Substitutions in a minibinder against a Methylobacter coiled-coil protein

The target was a coiled coil domain-containing protein from Methylobacter, possibly just one domain of it. The site ran along its N-terminal helix and took in both ends of the chain.

Target sequence: MKQREVYEHKLQTQLDEWNAAIDQLKVRADQAEADAKVEYDKHIDELRQKQQIALSKLEELRQAGDEAWENLKADVEAASNSLGESVNLATARFK

Starting binder, 72 residues: SSEIEEILDDYEEESRSLFSKQNDLIDKLVDVANSGGDEDEEDSLKSQISEIKSELIELKDRMDDKVEEAND

Backbone model:
């Protein structure tokens, strides 16, 4: 396997972990009282929007030529880190 | 409910362990690929990573089932 393919796999695994965390937040939100659930669902929608951006950037990275790959890799890393920070903040709030 | 909180806490602990194990295997795969690539070792690591992905899917399904049962 080429080095870039292995790194793309690493990035996918990071995003899979955030996806699992977002799914957990949805389960917690569904247990909340109606008013709190509305607010929690809004936050979850924002996280899923960030998730879709990160996944779209990873797909661009997979299709990128070698010249563009390093810059797009940095974009995916930044999107994944931003998503992870947001997920961690939401996890603290939902408990 | 206390039952659902326990189900979610158990899932979070178990999934964190599996993700950590998968991340360690991915890092090792990166190292092997950077060191000139032993094809047999790469294939073994890929298989182990795939097995953990399957375990994560099964764990998620079991958690979903337990939550659904607790809500019924």
């Amino acid at each position: 396997m080429k080095q870039r393919e292995v790194y793309e796999h690493k990035l996918q695994t990071q995003l899979d972990e955030w996806n699992a965390a977002i799914d957990q937040l949805k389960v917690r939100a569904d247990q909340a009282e109606a008013d709190a659930k509305v607010e929690y669902d809004k936050h979850i929608d924002e996280l899923r929007q960030k998730q879709q951006i990160a996944l779209s950037k990873l797909e661009e990275l997979r299709q990128a030529g070698d010249e563009a790959w390093e810059n797009l890799k940095a974009d995916v890393e930044a999107a994944s880190n931003s998503l992870g920070e947001s997920v961690n903040l939401a996890t603290a709030r939902f408990k | 409910s206390s039952e659902i909180e326990e189900i979610l806490d158990d899932y979070e602990e178990e999934s964190r362990s599996l993700f950590s194990k998968q991340n360690d295997l991915i890092d090792k795969l990166v190292d092997v690929a950077n060191s000139g690539g032993d094809e047999d070792e790469e294939d073994s690591l890929k298989s182990q990573i795939s097995e953990i992905k399957s375990e994560l899917i099964e764990l998620k399904d079991r958690m979903d089932d337990k939550v659904e049962e607790a809500n019924d």

The binder's first helix made most of the contacts, from Ile4 against target Gln31 to Asn34 against target Gln3, while its second helix touched target Met1, Asp23 and Val27. All structures and binding effects here were computed and would need experiments to confirm them. Each mutant was built on the current lead, initially the starting binder, and its substitutions were kept only if it took over the lead.

1. The binder bearing F19L underperformed the current lead in the prediction. In the middle of helix 1, Phe19 had lain against target Asp16, Glu17 and Ala20, whereas leucine reached only the first two. Salt bridges also shifted elsewhere, but the broad ring probably covered this stretch better.

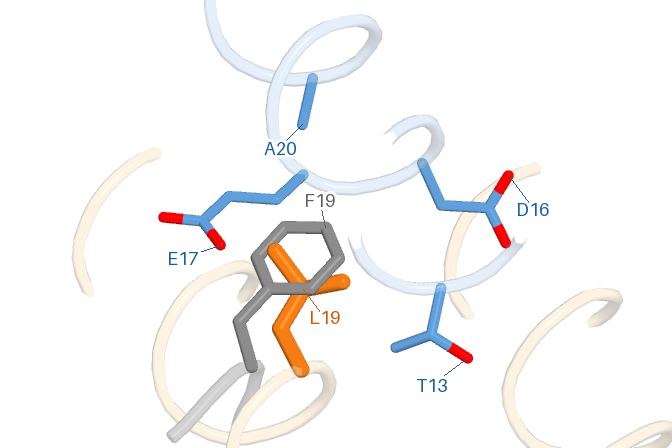
F19L beside target Thr13, Asp16, Glu17 and Ala20, with the old side chain gray, the new one orange and target residues blue. Each close-up shows one of several predicted models, with close polar atoms joined by dashes; only those that persist from model to model count as bonds in the text.

2. Per the model, Y11F/F19I/V30I/E42Q probably impaired recognition severely. No reliable complex emerged. The binder had given up the Phe19 ring and altered the side chains meeting target Gln24, Val6 and the Met1 backbone, so no single cause could be identified.

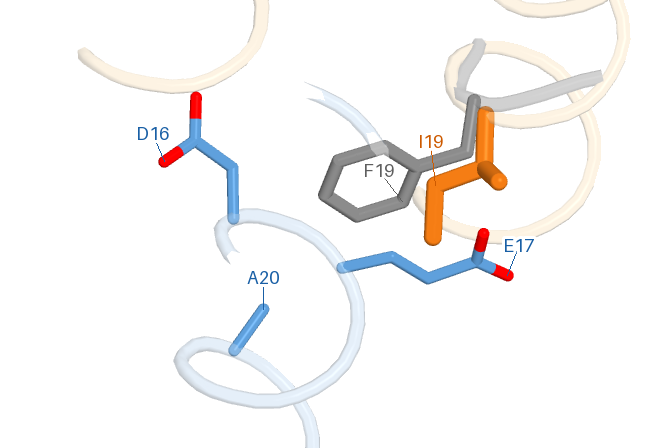
F19I laid onto the lead's pose, with target Asp16, Glu17 and Ala20.

3. The L8I/Q22R/N34D/K60P mutant was predicted to bind far worse. Its placement was uncertain, and the original residues had all touched the target, at Val27 and Arg28, Thr13, Gln3 and Asp23 respectively. A helix-breaking proline in helix 2 was a likely culprit, though it was not tested alone.

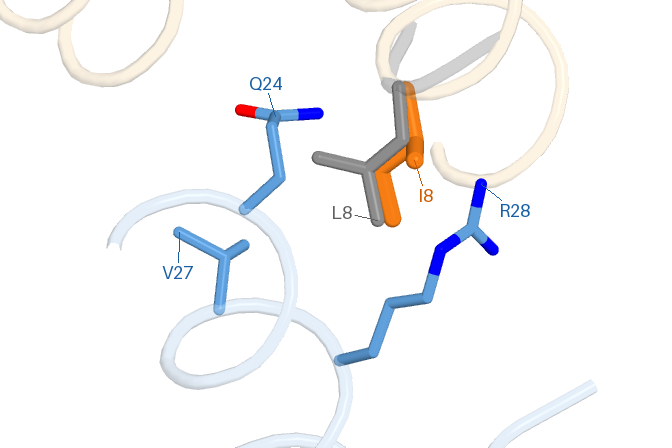
L8I laid onto the lead's pose, with target Gln24, Val27 and Arg28.

4. E12R/F19A was computed to be strongly unfavorable for binding. The model found no convincing arrangement. Arginine put a positive charge where binder Glu12 had paired with target Arg28 and Lys95, and alanine stripped away the ring over target Ala20. Either could have done the damage.

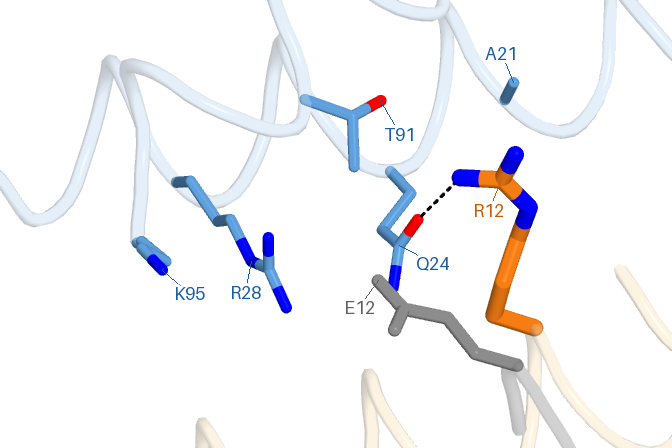
E12R near target Gln24, Arg28 and Lys95.

5. The binder bearing K46P fell far behind the current lead in the model. Lys46 had rested against target Met1, and the mutant could not be placed with confidence. Proline lacks the amide hydrogen needed for helical hydrogen bonding, so it probably disrupted helix 2.

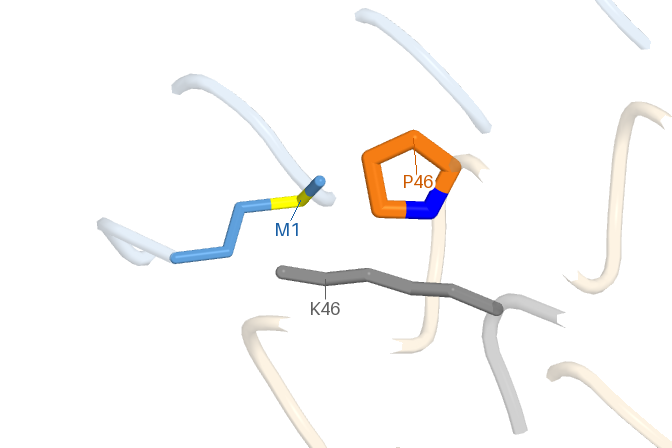
K46P laid onto the lead's pose, with target Met1.

6. By the calculation, Y11L/K60N probably weakened recognition greatly. Binder Tyr11 had packed against target Gln24, and Lys60 against target Asp23. Both replacements were shorter and may have fallen short of those partners, but there was no dependable complex to inspect.

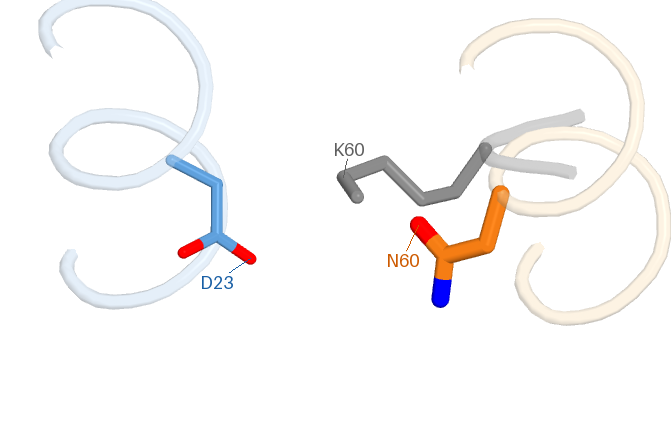
K60N laid onto the lead's pose, with target Asp23.

7. The I4T/A33R mutant was expected to bind worse. Binder Thr4 still met target Gln31. Where Ala33 had only grazed the target, arginine lay against Met1 and Lys2 and hydrogen-bonded to the Met1 backbone. These gains came with a more polar residue at position 4 and the loss of binder Glu12's salt bridges, leaving the cause unclear.

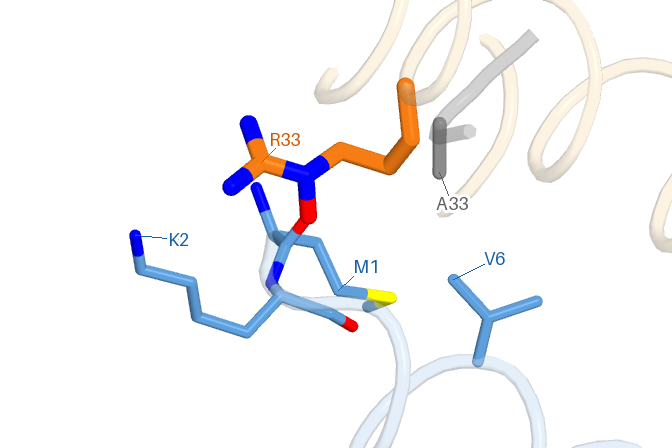
A33R beside target Met1, Lys2 and Val6.

8. D9V was about neutral for predicted binding and was not kept. Valine could not replace Asp9's salt bridge to target Arg28, and binder Glu12 lost its bridges too. Binder Glu5 picked up Arg28, however, suggesting that neighboring acids on helix 1 could stand in for one another at that arginine.

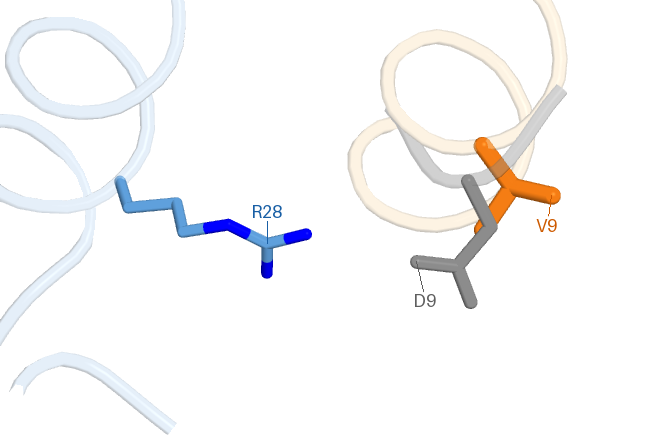
D9V near target Arg28.

9. The binder bearing D64Y far outperformed the current lead in the prediction and replaced it. Asp64, on helix 2, had made no lasting contact, whereas tyrosine packed against target Val27, although binder Lys60 slipped off target Asp23. The ring probably helped bury the hydrophobic valine, and removing an acid near Asp23 may also have helped.

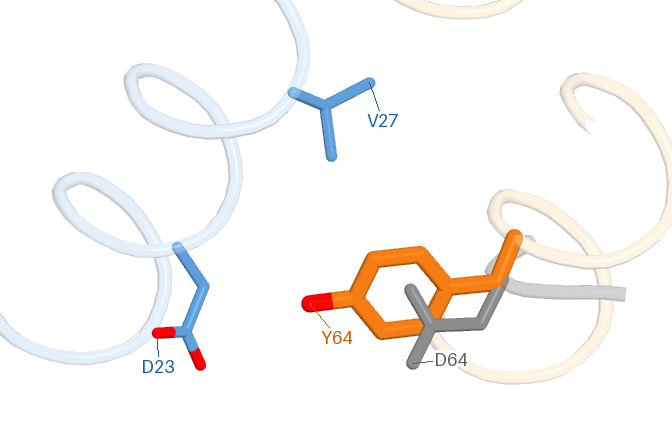
D64Y beside target Asp23 and Val27.

10. Per the model, E12D probably impaired recognition. Binder Glu12 had bridged to target Arg28 and Lys95, but aspartate only brushed Gln24. With the charge unchanged, the likely problem was reach, since aspartate is one methylene shorter.

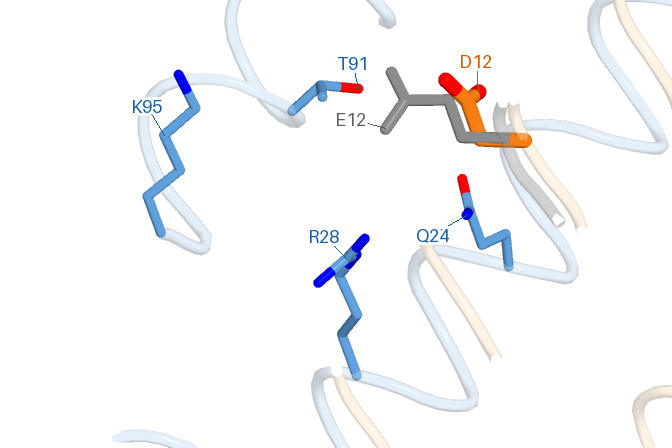
E12D near target Gln24, Arg28 and Lys95.

11. The Y11T/A33T mutant was predicted to bind much worse. Binder Thr11 scarcely reached target Gln24, where the tyrosine had packed, and Thr33 met target Lys2. The binder shifted, losing Glu12's salt bridges and a backbone hydrogen bond between its Leu8 and target Gln24. The missing ring may have mattered, but the pair was not separated.

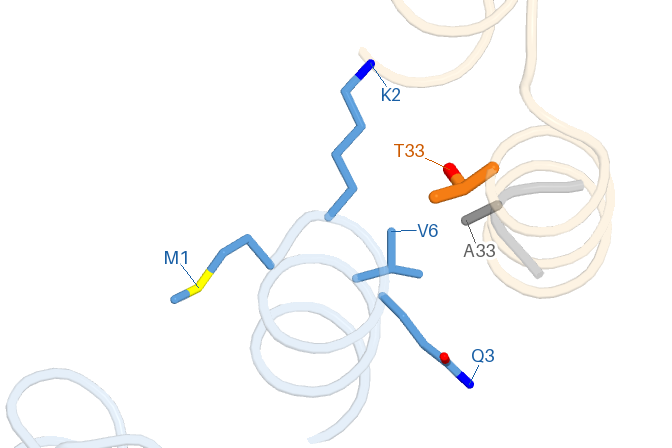
A33T beside target Met1, Lys2, Gln3 and Val6.

12. L29P/Y64E was highly unfavorable for computed binding. Binder Leu29 and Tyr64 had covered target Val6 and Val27, and neither replacement kept a stable contact. Proline probably strained helix 1, while glutamate was a poor chemical match for valine.

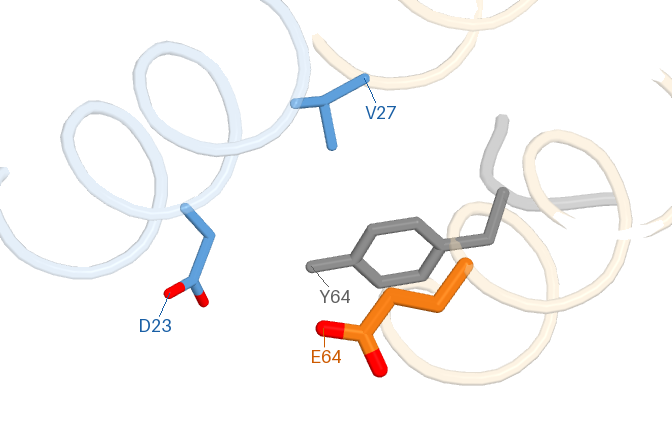
Y64E near target Asp23 and Val27.

13. The binder bearing I4V/A33V outperformed the current lead in the model, and both substitutions were carried forward. Val4 kept the contact with target Gln31. Val33 nestled against target Met1, Gln3 and Val6, which alanine had hardly reached, although binder Asn34 lost its hydrogen bond to Gln3. Better filling at position 33 was a plausible explanation, but neither change was tried alone.

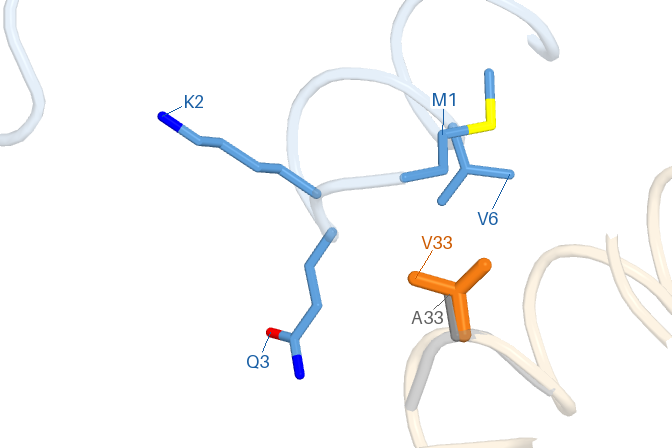
A33V beside target Met1, Lys2, Gln3 and Val6.

14. According to the model, E12I/F19L/N23S/I49V probably damaged recognition badly. No trustworthy complex formed. The binder had lost Glu12's charge and Phe19's ring, and had shorter side chains in place of Asn23, which had hydrogen-bonded to target Glu17, and Ile49, which had skimmed target His9. The first two positions had already proved sensitive in single mutants.

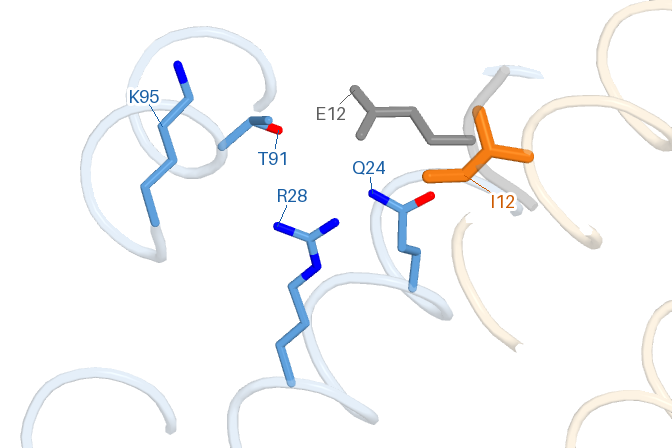
E12I near target Gln24, Arg28 and Lys95.

15. The V4Y/L29I mutant was expected to bind far worse. The new residues still touched target Gln31 and Val6 respectively, and binder Asn34 regained its hydrogen bond, but binder Asp9 and Glu12 lost their salt bridges. Those bridges had also vanished with neutral D9V, so the contacts did not explain so large a drop.

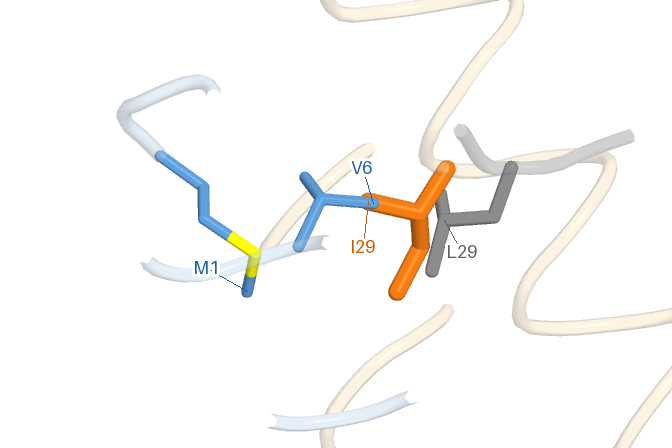
L29I beside target Met1 and Val6.

16. S15R/R16K/V30L/K46E was favorable for predicted binding, and this mutant became the current lead. Unlike serine, binder Arg15 reached the target, lying against Ala21 and hydrogen-bonding to Gln24. Leu30 and Glu46 kept their predecessors' contacts with target Val6 and Met1, and position 16 still made no regular contact. Binder Glu12 gained a hydrogen bond to Gln24, while it and Asp9 let go of target Arg28, and binder Asn23 released target Glu17. The added bonds to Gln24 may have helped, but the credit could not be divided.

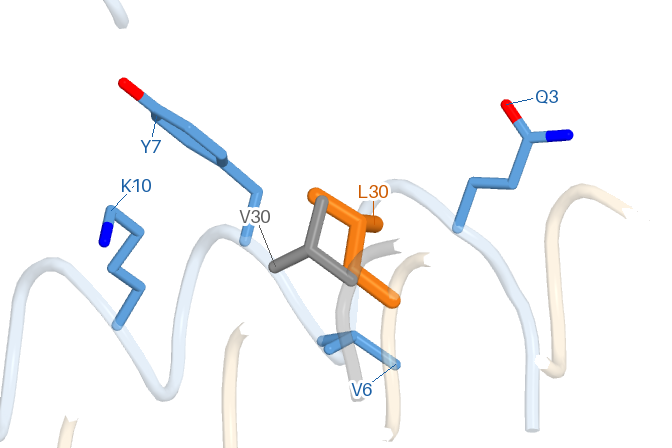
V30L beside target Gln3, Val6, Tyr7 and Lys10.

The best design overall carried I4V/S15R/R16K/V30L/A33V/K46E/D64Y. It had a confidently modelled interface and was predicted to bind far better than the starting binder.

Final binder: SSEVEEILDDYEEERKSLFSKQNDLIDKLLDVVNSGGDEDEEDSLESQISEIKSELIELKDRMYDKVEEAND

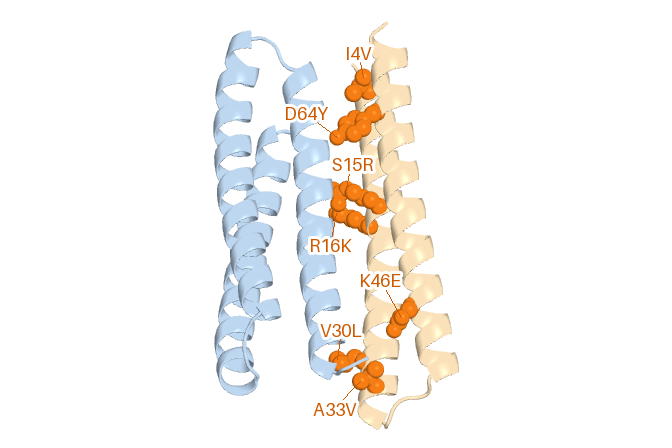
The final complex, with the target pale blue, the binder pale orange and the side chains that differ from the start as orange spheres.

The predictions favored hydrophobic cover for the target's two valines at this site. The clearest gain came from tyrosine at binder position 64, which joined Leu8, Met63 and Val67 around target Val27. At the other end, binder Leu29 and Leu30 covered target Val6, with valine at position 33 against the target's N-terminal residues.

Between these patches, the model preferred phenylalanine to leucine at binder position 19, over target Asp16, Glu17 and Ala20, and glutamate to aspartate at position 12, within reach of target Lys95. Target Gln24 was met by binder Tyr11, Glu12 and Arg15 in the best design, though the evidence for the tyrosine and arginine came only from combined substitutions. Salt bridges to target Arg28 appeared dispensable.

The predictions argued against proline in either helix, shorter side chains at binder positions 12 and 19 and probably 11, and an acid at position 64.